# Interface edits in a minibinder against a Lentzea alpha/beta hydrolase

The target was an alpha/beta hydrolase from Lentzea, with the sequence: MEVPGWLAVLLHGERIAFGLKTAGVPVVLTDDIAAAVESSSLPVVLIGHFTGAPAAVRHAQTHSGLAALVLVSPVLGMWDGASDELADLMDEVSSGPSLGSLPTLWLHGADDEIVPISDTRAGTGRIRGSAFEEQVVAGLLTDGAAVARILQFVRGL

The starting design was a minibinder of 67 residues: SNSPYDLFRNLAEELGVEDLRDVVAASRGASYAELTELTREVRARSKDPKLKDLMQFIIDVLAGLAQ

All structures and changes in binding described here were predicted by computer, not measured.

## Helices 1 and 4 of the binder

The first mutant carried L15Y in helix 1 of the binder, where the leucine rested against target F18. The edit was predicted to be damaging, and the starting design was retained. No reliable bound arrangement emerged for the tyrosine variant. Although aromatic rings often pair well, the space beside target F18 may have been too tight for a longer, rigid side chain with a polar tip.

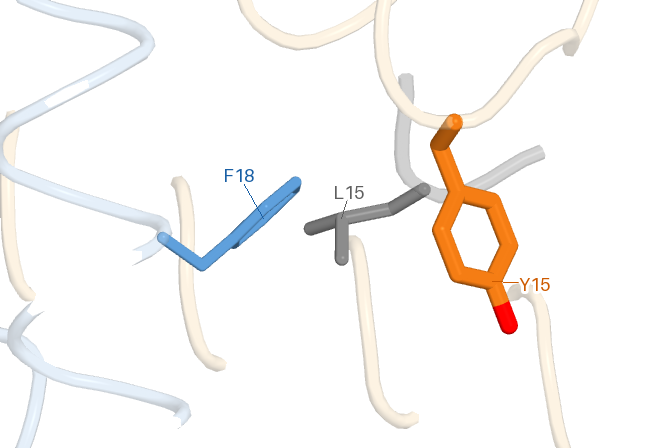
Binder edit L15Y beside target F18, with the old side chain in gray, the new one in orange and the target residue in blue. Here and below, any dashes link polar atoms that lie close in one sampled model; only those that persist from model to model count as bonds in the text.

One turn earlier in the same helix, L11Q replaced a leucine that lay against target T22. This mutant was predicted to be severely damaging and was discarded. Its placement on the target was uncertain, so no new contacts could be assigned. Glutamine is close to leucine in size, which suggested that the difficulty lay in putting a polar amide at a site suited to hydrocarbon.

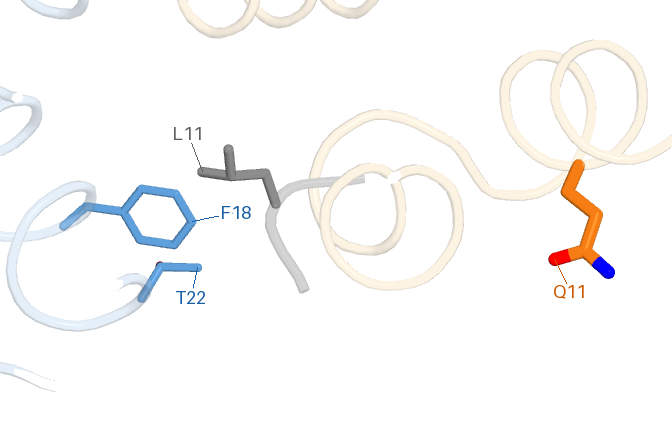
Binder edit L11Q, laid onto the earlier design's pose, with target F18 and T22.

In helix 4, V61L lengthened a binder side chain that touched target G144 and V147. The change was predicted to be advantageous, and the mutant became the best design so far. The leucine kept those partners and also reached target A148, while binder F57 lost its contact with target V147. The added carbon probably covered the small side chains of this target helix more fully, and leucine's greater preference for helices may also have helped.

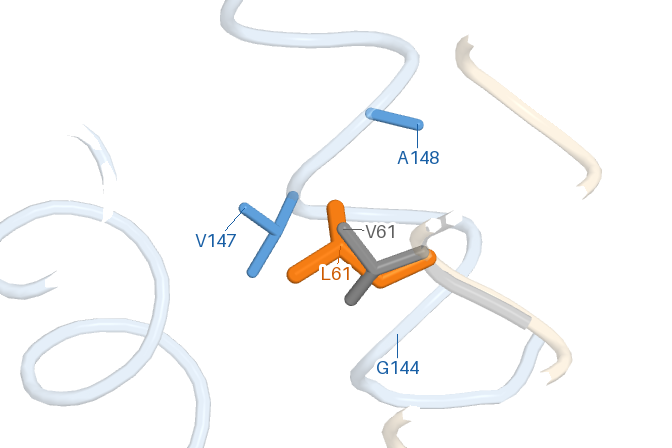
Binder edit V61L with target G144, V147 and A148.

On that background, L7R exchanged a helix 1 leucine that covered target T22 and A23 for arginine. The prediction was strongly damaging, and the leucine stayed. The model could not settle on a bound position for this mutant. Threonine and alanine offer methyl groups but no countercharge, so a long, positive side chain was plausibly a poor match for them.

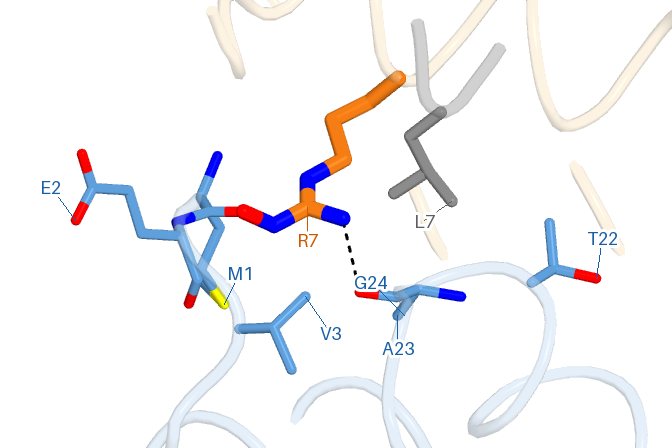
Binder edit L7R with target T22, A23, G24 and the target's N-terminal residues.

The edit L54D placed an acid in helix 4, where the leucine had only grazed target R15. It was predicted to be advantageous and joined V61L in the best design so far. The aspartate formed a salt bridge with target R15. The gain could have come from this pairing of charges, from removing a poorly used hydrophobic group beside a charged residue, or from both; this mutant alone could not separate them.

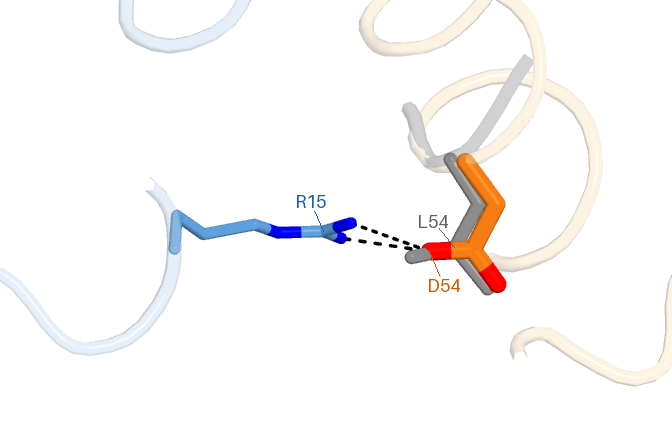
Binder edit L54D beside target R15.

Binder N10, in helix 1, made only marginal contact with target T22 before the edit N10M. Methionine was predicted to be tolerated, with no clear change, and was not adopted. It too merely brushed target T22, so its longer, nonpolar side chain apparently found little additional surface to cover.

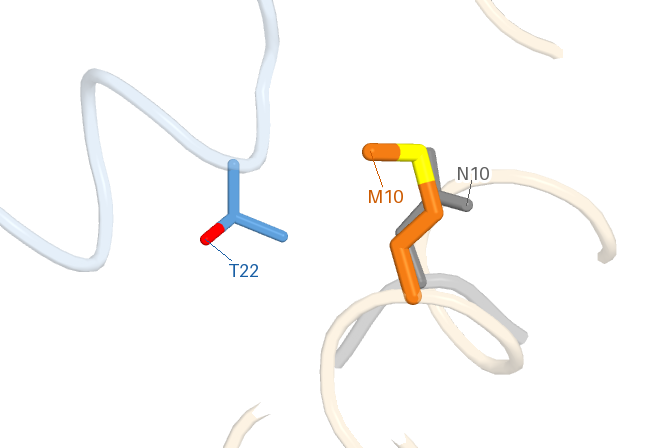
Binder edit N10M beside target T22.

## The C-terminal part of helix 4

The mutant D60Y altered a binder aspartate that hydrogen bonded to target T142 and sat against both that residue and target G144. It was predicted to be highly damaging relative to the best design so far, and it yielded no dependable model of the complex. A short carboxylate is well suited to accept a hydrogen bond from threonine. Tyrosine probably sacrificed that geometry while adding a ring where the two backbones came close.

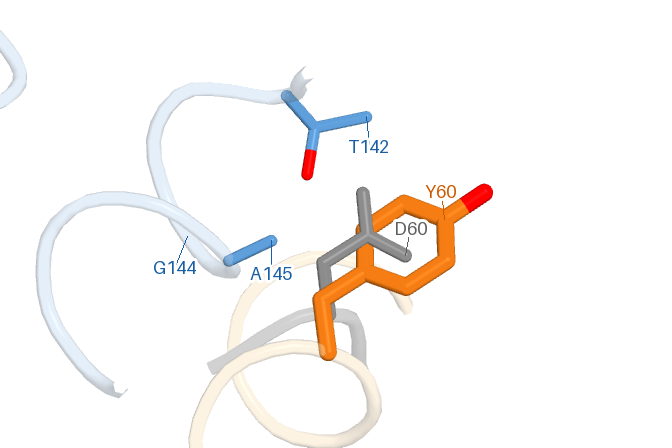
Binder edit D60Y with target T142, G144 and A145.

Next, L61V restored the original valine in place of the leucine that spanned target G144, V147 and A148. The reversal was predicted to be damaging, so binder L61 was kept. Valine still touched target G144 and V147 but fell short of A148. This agreed with the earlier comparison and supported the inference that the extra reach mattered, with either leucine or aspartate at binder position 54.

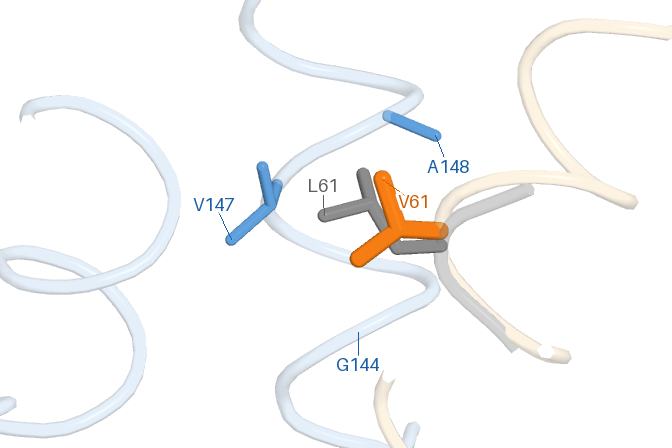
Binder edit L61V with target G144, V147 and A148.

A turn further along, L65F enlarged a binder leucine that leaned on target A148. The substitution was predicted to be severely damaging and was rejected. The phenylalanine nevertheless kept the contact with target A148 and added one with target L151, so the contacts did not explain the result. The rigid ring may have fitted awkwardly, and touching more of the target was evidently no guarantee of a better prediction.

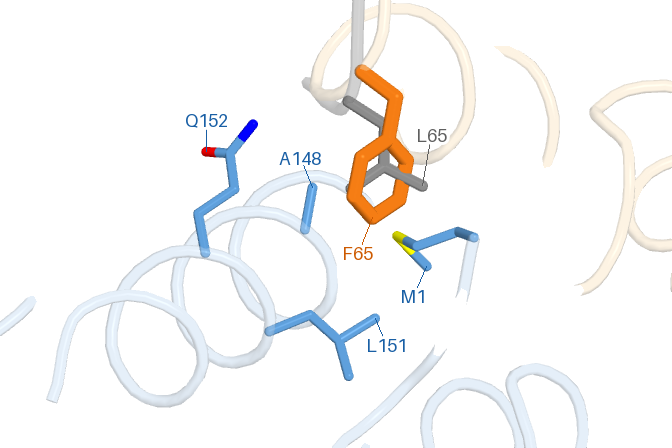
Binder edit L65F with target M1, A148, L151 and Q152.

## The N-terminal loop and helices 3 and 4

At the binder's N-terminus, S1A removed the hydroxyl of a serine that was linked to target E2 by a hydrogen bond involving the backbone. The edit was predicted to be tolerated but neutral, leaving the best design so far unchanged. The alanine instead made a hydrogen bond from its own backbone to that of target A23. A flexible chain end could plausibly trade one such partner for another at little cost.

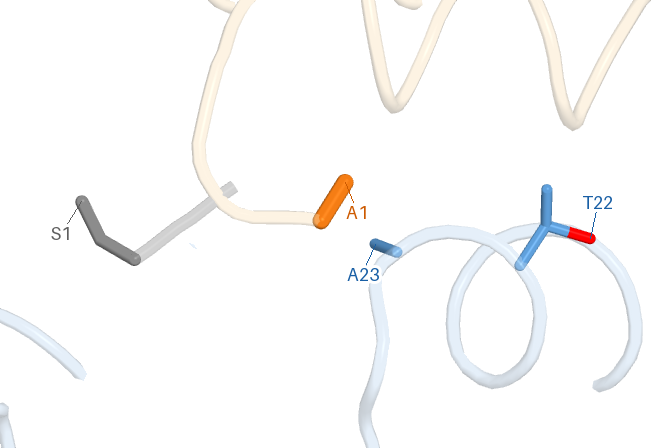
Binder edit S1A, with the old binder laid onto the new pose, near target T22 and A23.

The edit D53P fell in helix 4. Binder D53 had formed a salt bridge with target R15 in the starting design, but by this stage only skimmed it. Proline was predicted to be very damaging and was not carried forward. The mutant could not be placed on the target with confidence. Because so little direct contact was at stake, the likelier cause was structural: proline lacks a backbone amide hydrogen and could have distorted the helix bearing binder F57, D60 and L61.

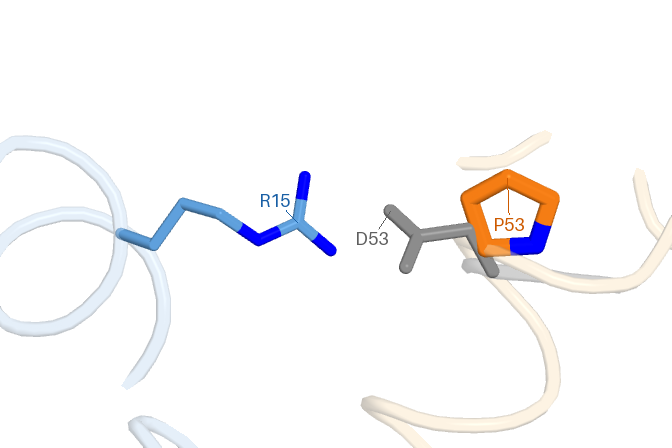
Binder edit D53P beside target R15.

In helix 3, L38K changed a binder leucine that had no persistent contact with the target. This mutant was predicted to be advantageous, and the best design so far now carried L38K/L54D/V61L. The lysine also stayed clear of the target, so direct contacts could not account for the gain. It may have suited a solvent-facing position better than leucine, or shifted the binder's overall charge favorably.

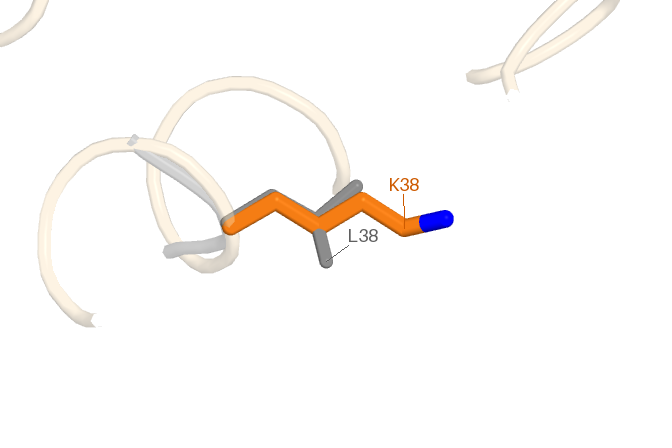
Binder edit L38K, with no target residue near enough to be drawn.

The mutant S1T returned to the binder's first residue, which in the updated model lay only loosely against target E2, A23 and G24. Threonine was predicted to be tolerated, without evident benefit, and serine was retained. The new side chain settled against target E2. Since serine, alanine and threonine all fared similarly despite different contacts, this position probably contributed little.

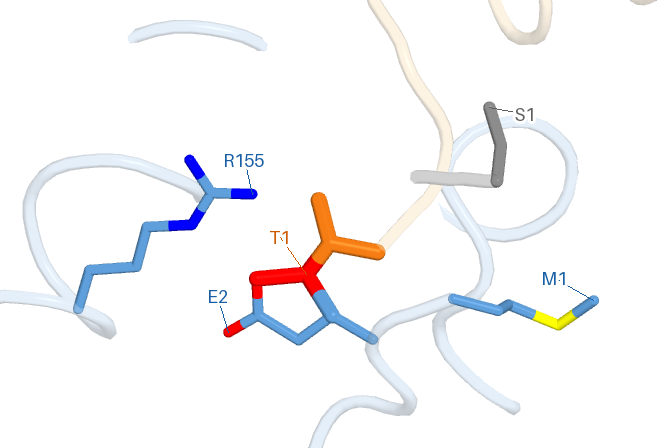
Binder edit S1T, with the old binder laid onto the new pose, near target M1, E2 and R155.

## The target helix from R15 to A23

Binder L11 contacted both F18 and T22 of the target when L11V shortened it. The edit was predicted to be damaging, and leucine was kept. Valine held on to target F18 but lost T22. Meanwhile, binder N10 gained a hydrogen bond to the backbone of target T22, and binder E14 came to rest on that residue, yet these additions did not make up the loss. The penalty was milder than with glutamine, suggesting that the position needed both nonpolar character and leucine's length.

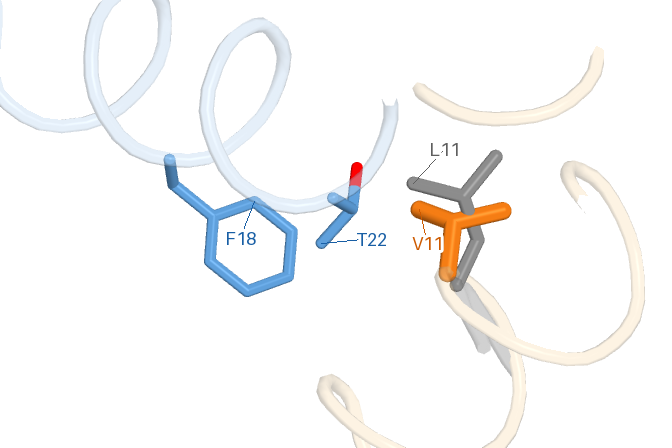
Binder edit L11V with target F18 and T22.

With F57T, helix 4 lost a ring that lay across target R15, F18 and G19 on one helix and target D143 and G144 on another. The outcome was predicted to be severely damaging, and the mutant was set aside. No trustworthy bound structure was obtained. The target glycines probably left a hollow that a large, flat side chain could fill, whereas threonine would have been too short to bridge the two helices.

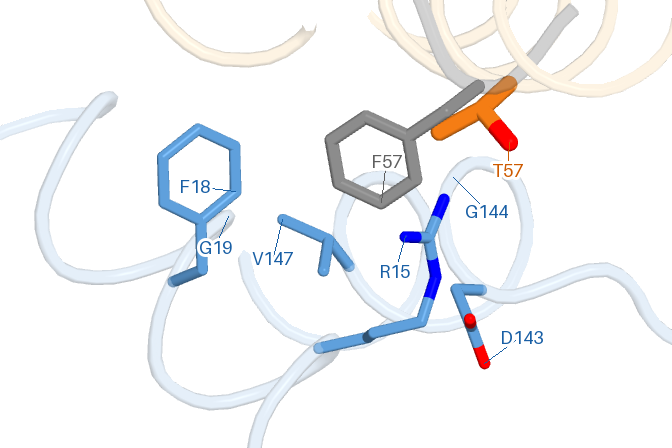
Binder edit F57T with target R15, F18, G19, D143, G144 and V147.

The edit D54A removed the binder carboxylate that formed a salt bridge with target R15. It was predicted to be tolerated, making essentially no difference, and the aspartate remained in the best design so far. Alanine had no lasting contact with the target. The salt bridge therefore appeared dispensable, at least on this background, and the earlier benefit of L54D may have owed more to the departure of leucine than to the arrival of a charge.

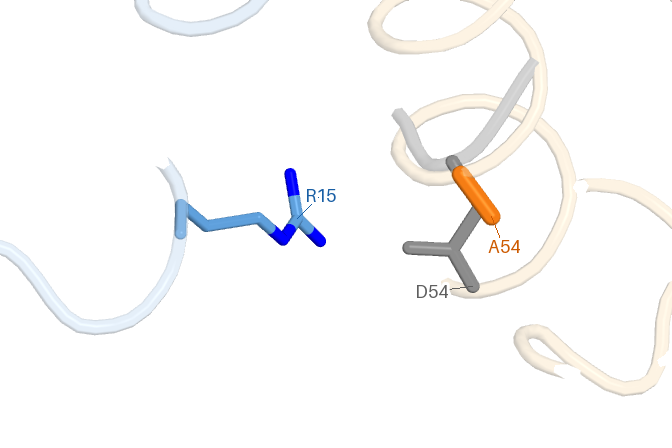
Binder edit D54A beside target R15.

In the binder's N-terminal loop, N2E replaced an asparagine that did not consistently meet the target. The model predicted a tolerated, neutral change, and the edit was not kept. The new glutamate made only glancing contact with target E2, T22 and A23. It was presumably exposed enough to water that neither these contacts nor the nearby like charge mattered much.

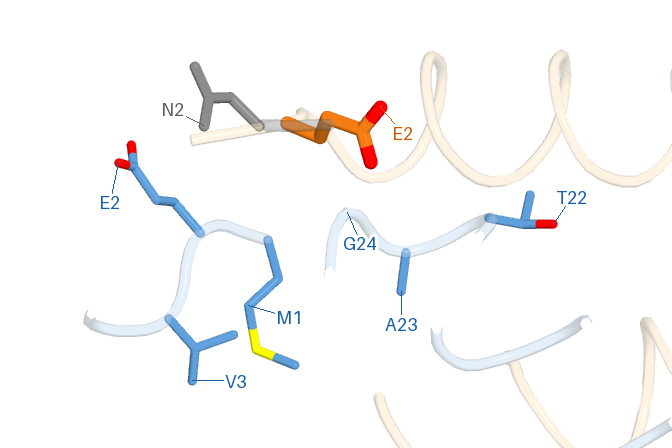
Binder edit N2E with target M1, E2, V3, T22, A23 and G24.

The mutant L7S put a small polar residue in place of the helix 1 leucine seated on target T22 and A23. It was predicted to be strongly damaging and was discarded. Serine scarcely reached either residue, and binder L11 also lost its contact with target F18. Together with L7R, this suggested that binder L7 supplied a nonpolar surface that neither a long charged side chain nor a short polar one could replace, and that it helped to position the rest of helix 1.

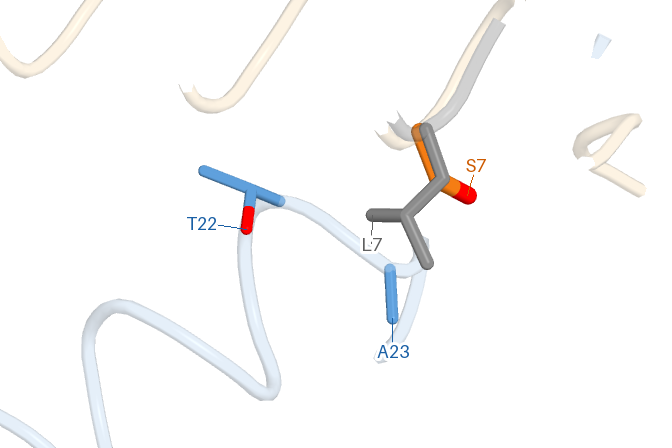
Binder edit L7S with target T22 and A23.

## The interface as a whole

The best design overall carried L38K/L54D/V61L. It was predicted to be far better than the starting design, and its interface was modelled with confidence.

Its sequence was: SNSPYDLFRNLAEELGVEDLRDVVAASRGASYAELTEKTREVRARSKDPKLKDDMQFIIDLLAGLAQ

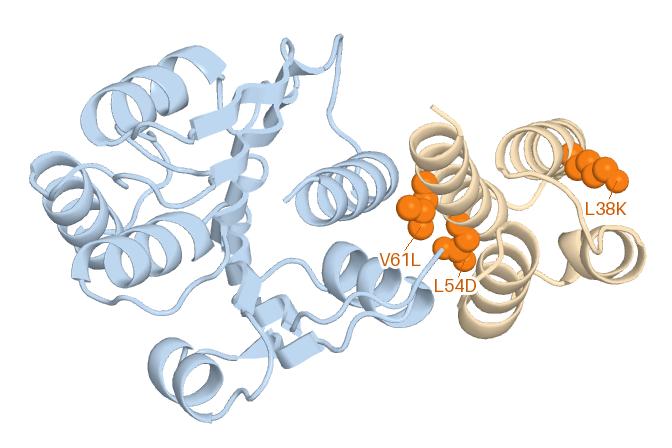
The final complex, with the target in pale blue, the binder in pale orange and the side chains that differ from the start as orange spheres.

The predictions favored a binder that laid closely fitted nonpolar side chains across two target helices. On binder helix 1, leucine was preferred at position 7 against target T22 and A23, at position 11 against target F18 and T22, and at position 15 against target F18. On helix 4, the preferred residues were an aromatic F57 bridging the target helices, a short acidic D60 hydrogen bonded to target T142, an L61 long enough to reach target A148, and an aliphatic L65 against target A148 and L151.

Elsewhere in the binder, aspartate was favored over leucine at position 54, although alanine served about as well, and lysine was favored over leucine at position 38, away from the interface. Positions 1, 2 and 10 were indifferent to the edits tried. The predictions argued against polar or shorter replacements at binder positions 7, 11 and 57, valine at 61, aromatic rings at 15, 60 and 65, and proline at 53 in helix 4.